# Shaping a minibinder against a bacterial HxlR-type protein

A phenylalanine at the start of a helix marks this site on a bacterial HTH hxlR-type domain-containing protein. Around it lie several arginines and a proline-rich loop. The binder is a helical minibinder of 71 residues. All structures and binding effects here are computed estimates, untested by experiment.

Target: MFQSGGESDMKKAVGCPVETTLRVIGGRWKVLVIHHLLEGPRRFGELGRALAGVSARTLAKQLRELEADGVVDRAVLRAVPPMVEYSLTAEGRKLTPILLAMHEWGEAYEREEASRRRAIRPEYAAPVRLDQRRRGPETPKTPEGVAAPGSSV

Starting binder: SEEEELREARRLFRLNMRYLRRELRRHRSPRIRRKIRRKMRRLRRAYRRFLEEGEPIEAMYALFYDDPFDD

Substitutions are always in the binder, and each mutant is made from, and compared with, the best design so far.

## p.Arg42Lys/p.Tyr65Glu

This variant is predicted to engage the target more strongly than the starting design. Binder position 42, in helix 2, makes no lasting contact as either residue. In the binder's tail, Tyr65 lay against target Arg43, Pro82 and Met83 and hydrogen-bonded to Arg78. Glu65 instead rests on target Arg43, bonds to it through its own main chain, and hydrogen-bonds to the backbone of Phe44, Gly45 and Glu46.

These three residues begin a helix, where free amide groups welcome a carboxylate. Such capping plausibly explains the gain, although neither substitution is tested alone. Both are carried forward.

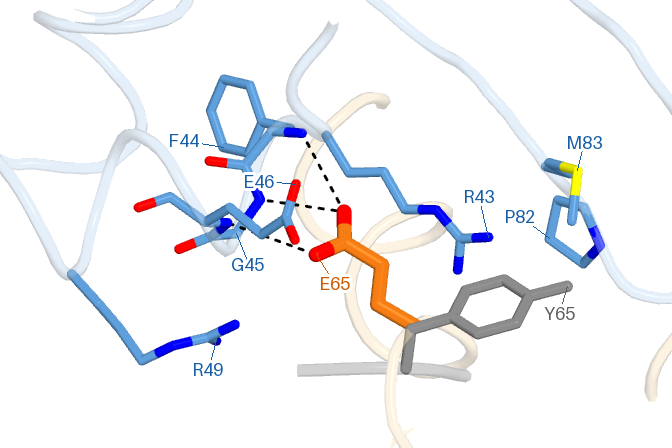
The p.Tyr65Glu site with target Arg43 to Glu46, Arg49, Pro82 and Met83, showing the old side chain in gray, the new in orange and the target in blue. Here and below, any dashes link polar atoms that lie close in one sampled model; the discussion ignores those that don't recur across predictions.

## p.Gly54Met/p.Glu58Gln/p.Glu65Arg

For this variant, predicted binding deteriorates sharply, and no reliable pose emerges. Binder Gly54, in the loop before helix 3, only grazed target Arg57, while Glu58, in helix 3, lay against Phe44 and paired with Arg64. Arg65 would bring positive charge to a helix end suited to an anion, making it a likely culprit. The mutant is discarded.

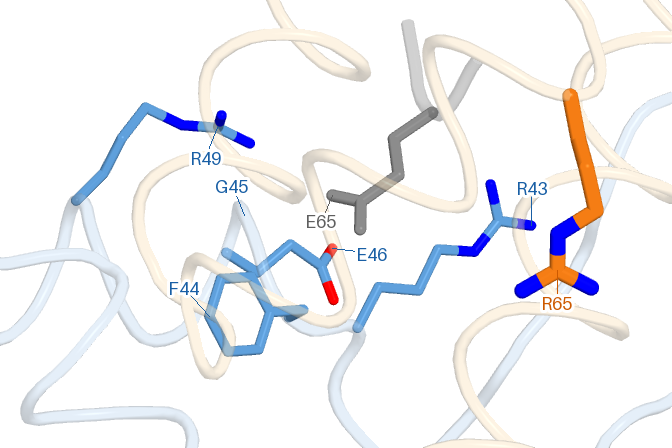
The p.Glu65Arg substitution laid onto the earlier pose, beside target Arg43 to Glu46 and Arg49.

## p.Glu58Gln/p.Ala59Ser

Within the binder, this change leaves predicted affinity about the same. Gln58 still rests on target Phe44 but trades the Arg64 salt bridge for a hydrogen bond to Tyr86. Its helix 3 neighbor Ser59, like the alanine, makes only glancing contact. Binder Tyr61 loses its bond to target Arg74, and binder Phe64 leaves Pro81.

The charge at position 58 thus seems dispensable when a similarly shaped polar residue takes over. Neither substitution is kept.

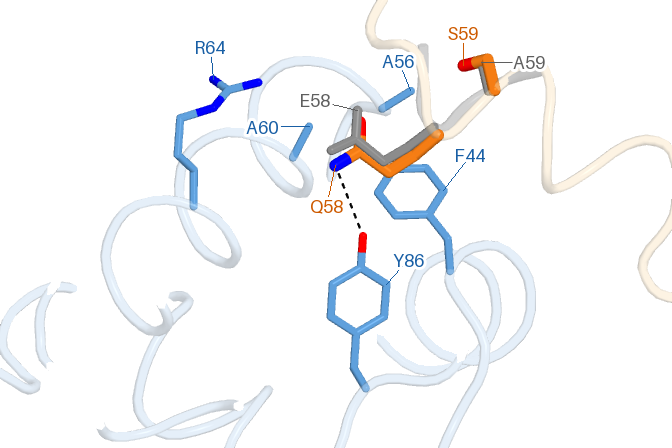
The p.Glu58Gln/p.Ala59Ser sites with target Phe44, Ala56, Ala60, Arg64 and Tyr86.

## p.Glu8Tyr/p.Glu53Asp/p.Glu58Tyr

With these substitutions, predicted affinity falls steeply and the binder has no dependable placement. Its Glu8, in helix 1, brushed target Arg74, and its Glu53, in helix 2, bonded to Arg57 through the main chain. Tyr58 may be too bulky beside target Phe44, but the three effects cannot be separated. The mutant is set aside.

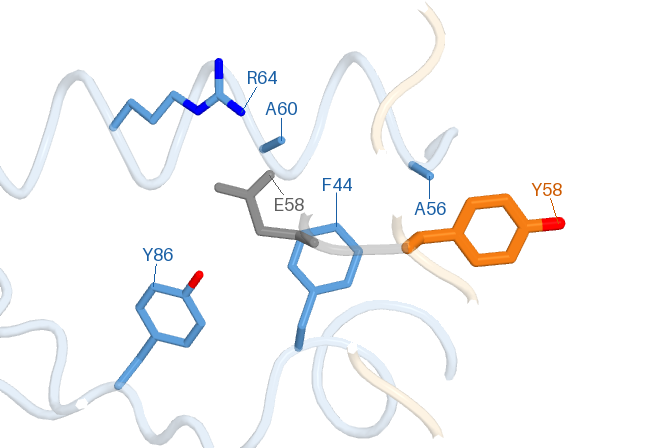
The p.Glu58Tyr substitution laid onto the earlier pose, near target Phe44, Ala60, Arg64 and Tyr86.

## p.Leu15Met/p.Tyr19Asp/p.Tyr61Lys

With this trio, affinity is expected to decrease greatly, and the pose is uncertain. Binder Leu15 and Tyr19, in helix 1, covered target Val80, with Tyr19 also reaching Pro81. Tyr61, in helix 3, lay on target Pro82 and Val84 and bonded to Arg74. Two charged residues probably make poor partners for this nonpolar surface. None of the three is retained.

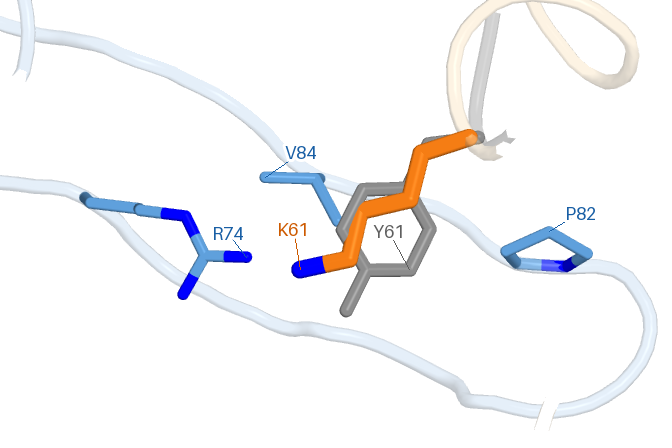
The p.Tyr61Lys substitution laid onto the earlier pose, with target Arg74, Pro82 and Val84.

## p.Arg11Glu/p.Glu55Tyr/p.Tyr61Pro

This variant is predicted to engage the target more strongly than the best design so far. Binder position 11, in helix 1, has no persistent contact before or after. In the loop, Tyr55 gives up a salt bridge with target Arg57 to lie on Ala56. Pro61 loses the hydrogen bond to target Arg74 but still packs against Pro82 and Val84, so a compact nonpolar ring appears sufficient there.

Binder Glu65 also gains contact with target Gly45 and a salt bridge to Arg49. No single substitution can claim the improvement, and all three are carried forward.

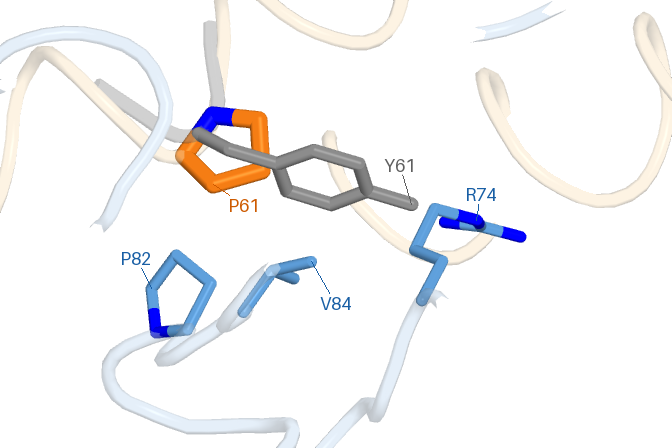
The p.Tyr61Pro site with target Arg74, Pro82 and Val84.

## p.Tyr19Trp/p.Glu65Trp

For this variant, modeled binding deteriorates severely. Trp65 merely brushes target Pro81, abandoning the helix cap and the Arg49 salt bridge. Trp19 keeps target Val80 but loses Pro81. The binder shifts, and despite new contacts from Leu12 and Glu58, its Pro56 leaves target Ala56 and Arg57. Loss of the carboxylate anchor is a plausible cause. The pair is dropped.

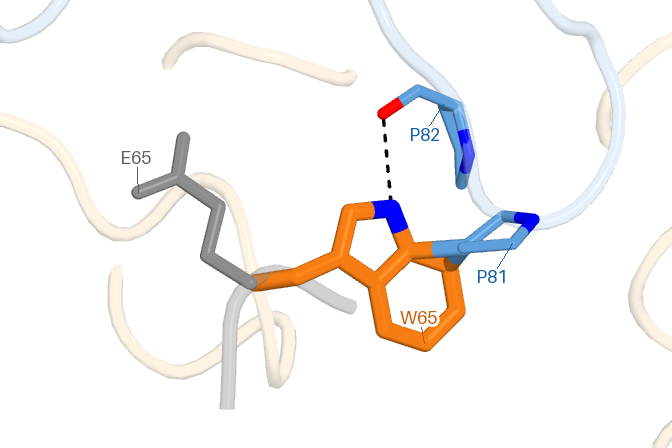
The p.Glu65Trp site near target Pro81 and Pro82, with the old binder laid onto the new pose.

## p.Tyr19Trp/p.Tyr55Glu

Within the binder, this change decreases predicted affinity. Trp19 covers target Val80 and Pro81 as tyrosine did, while Glu55 loses the packing on Ala56 and only skims Arg57. That loss suggests a benefit from the ring at position 55, though tryptophan may also carry a cost. Both tyrosines stay.

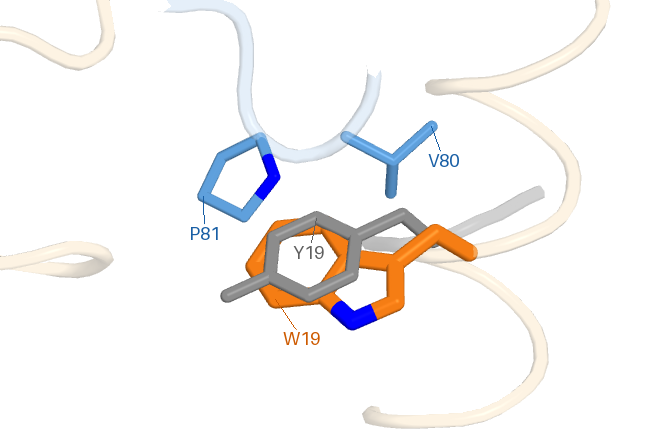
The p.Tyr19Trp site with target Val80 and Pro81.

## p.Glu5Leu/p.Gly54Pro/p.Pro56Phe

These substitutions modify helix 1 and the loop before helix 3, and computed affinity falls far. Leu5 forfeits a salt bridge with target Arg64. Binder Pro56 nestled against target Ala56, Arg57 and Ala60, whereas Phe56 finds no stable contact. Pro54 gains a main-chain bond to target Arg64, but binder Glu53 loses its bond to Arg57 and the Glu65 cap loosens. Moving the proline may distort the loop. The mutant is discarded.

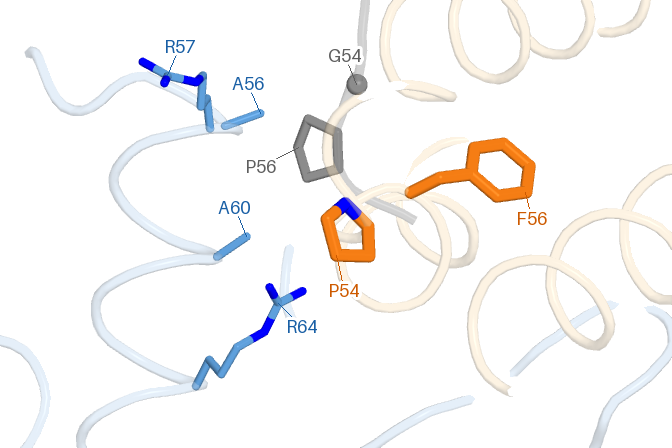
The p.Gly54Pro/p.Pro56Phe sites with target Ala56, Arg57, Ala60 and Arg64.

## p.Asn16His/p.Pro56Ala/p.Glu58Arg

With these replacements, affinity is expected to drop drastically, and no credible pose is found. Binder Asn16, in helix 1, bonded to the backbone of target Ala79 and touched Val80 and Pro82. Ala56 offers less packing surface than proline, and Arg58 would put like charge near target Arg64. Any of these could contribute, and none is kept.

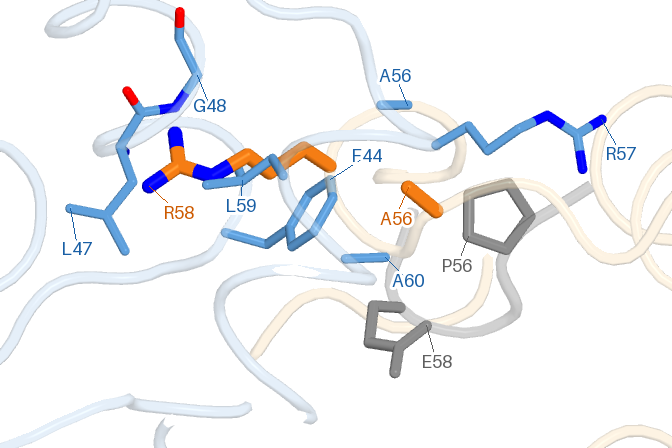
The p.Pro56Ala/p.Glu58Arg substitutions laid onto the earlier pose, near target Phe44, Ala56, Arg57 and Ala60.

## p.Glu53Gly/p.Glu58Val

This variant is predicted to engage the target less strongly than the best design so far. Val58 preserves packing on target Phe44 and Ala60 but cannot pair with Arg64 or hydrogen-bond as glutamine did. Gly53 loses the main-chain bond to target Arg57, perhaps through added flexibility. Either loss could matter, and both glutamates remain.

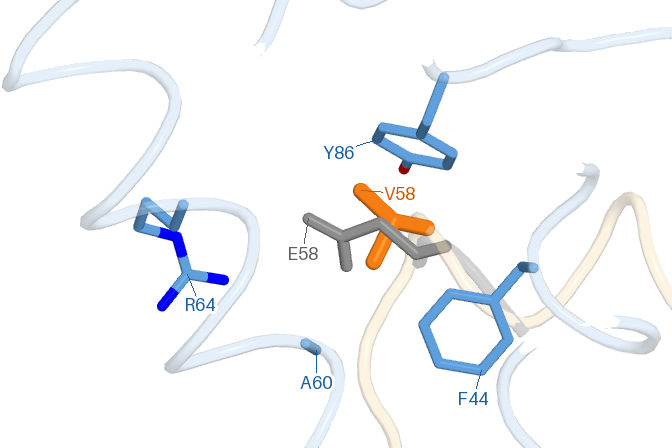
The p.Glu58Val site with target Phe44, Ala60, Arg64 and Tyr86.

## p.Glu5Asp/p.Glu65Leu

For this variant, predicted binding deteriorates greatly. Asp5 maintains the salt bridge with target Arg64, but Leu65 has no lasting contact. The pose moves, taking binder Leu15 from target Val80 to Pro82 and Asn16 away from Ala79 and Val80. Leucine cannot cap a helix, which makes it the likelier cause. The pair is not adopted.

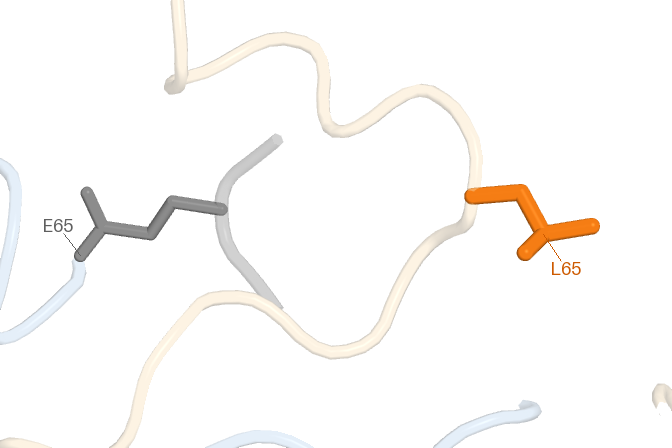
The p.Glu65Leu site, with the old binder laid onto the new pose and no target residue near enough to draw.

## p.Gly54Ala/p.Pro56Ser

Within the binder, this change greatly decreases predicted affinity and leaves the pose unresolved. Ala54 restricts a backbone that glycine left free to turn, while Ser56 removes the ring that lay on target Ala56, Arg57 and Ala60. Although both substitutions are small, the loop's shape may depend on the original pair, which is retained.

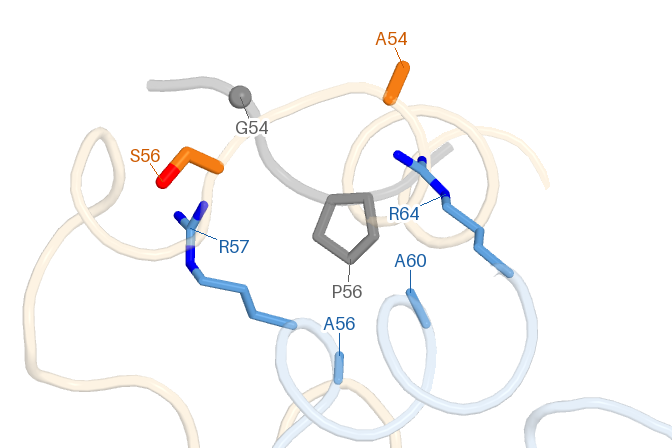
The p.Gly54Ala/p.Pro56Ser substitutions laid onto the earlier pose, with target Ala56, Arg57, Ala60 and Arg64.

## p.Ile57Arg/p.Ala59Phe/p.Glu65Tyr

With these substitutions, modeled affinity falls steeply. Binder Ile57, in helix 3, grazed target Arg64, and its replacement brings like charge close to it. Phe59, unlike alanine, packs against target Arg57. Tyr65 trades the cap for packing on target Pro81 and Met83 and a main-chain bond with Pro82.

In the shifted pose, binder Pro61 reaches target Phe44, but Asn16 leaves Ala79 and Val80, and Pro56 leaves Ala56. The new packing apparently cannot offset the repulsion and lost contacts. The mutant is set aside.

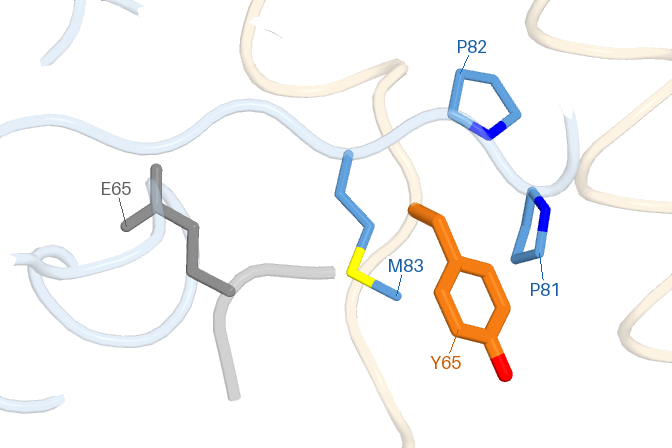
The p.Glu65Tyr site with target Pro81, Pro82 and Met83, the old binder laid onto the new pose.

## p.Glu8Asp/p.Tyr55Arg/p.Glu58Asn

With this combination, affinity is expected to decrease sharply, and no trustworthy pose results. Binder Glu8 forms a salt bridge with target Arg74 in the best design so far. Asp8 and Asn58 may be too short to reach their partners, and Arg55 adds positive charge near target Arg57. None is carried forward.

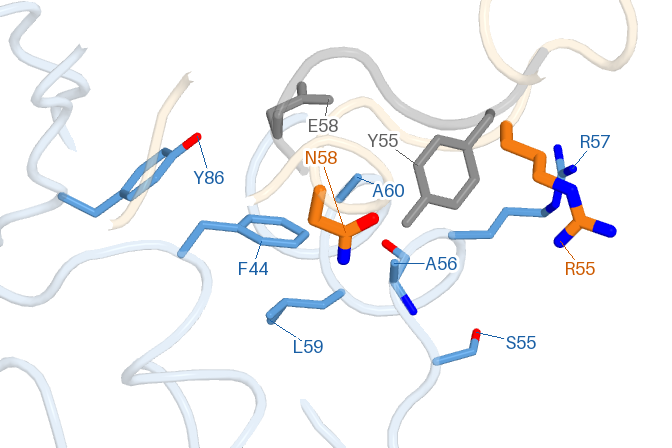
The p.Tyr55Arg/p.Glu58Asn substitutions laid onto the earlier pose, near target Phe44, Ala56, Arg57, Ala60 and Tyr86.

## p.Tyr19Phe/p.Glu53Leu/p.Ala59Met

This variant is predicted to engage the target far less strongly than the best design so far. The pose shifts, and Phe19 holds target Val80 but loses Pro81. Leu53 keeps the main-chain bond to target Arg57, and Met59 packs on Phe44 and Ala56, which alanine scarcely reached. These contacts do not explain so large a decline. The mutant is discarded.

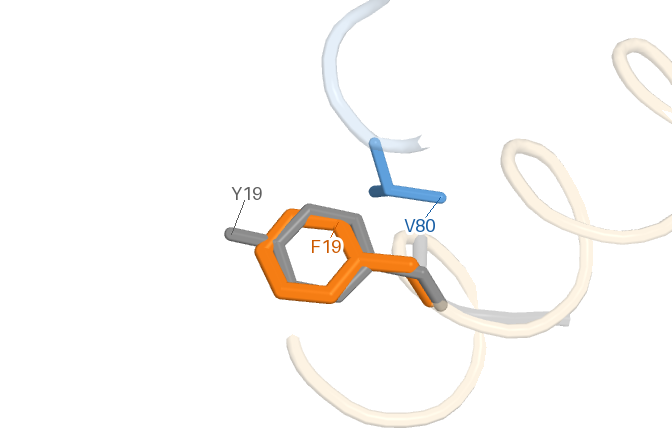
The p.Tyr19Phe site beside target Val80, with the old binder laid onto the new pose.

## The resulting design

The best design overall carries p.Arg11Glu/p.Arg42Lys/p.Glu55Tyr/p.Tyr61Pro/p.Tyr65Glu. It has a confidently modeled interface and is predicted to bind far better than the start.

Final binder: SEEEELREARELFRLNMRYLRRELRRHRSPRIRRKIRRKMRKLRRAYRRFLEEGYPIEAMPALFEDDPFDD

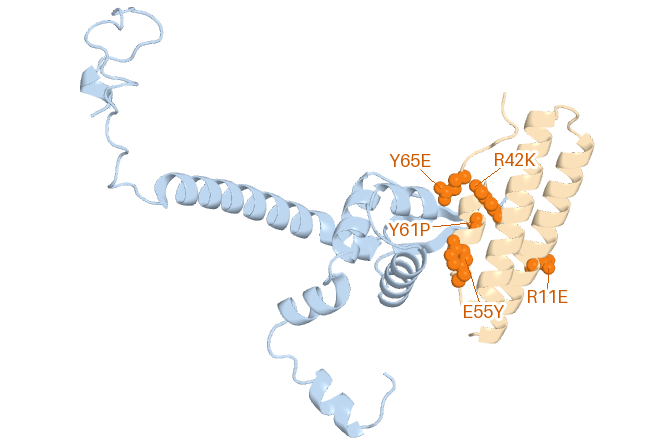
The final complex, with the target in pale blue, the binder in pale orange and side chains that differ from the start as orange spheres.

## What this target wants

The predictions favor a glutamate at binder position 65, capping the helix at target Phe44 to Glu46 and pairing with Arg49. Every mutant that replaces it fares far worse, though always alongside other substitutions.

They also favor nonpolar cover for target Val80, Pro81, Pro82 and Val84, supplied by binder Leu15, Tyr19, Pro61 and Phe64, with Asn16 bonding to the backbone of target Ala79. Binder Tyr55 and Pro56 fit the helix bearing target Ala56, probably helped by Gly54. Position 58 suits glutamate or glutamine, which can both pack on target Phe44 and make a polar contact, while binder Glu5 and Glu8 meet target Arg64 and Arg74.

The combinations tried argue against positive charge at binder positions 55, 57, 58 and 65, charged residues against the target's nonpolar loop, bulky residues at binder position 59, and changes to binder Gly54 and Pro56.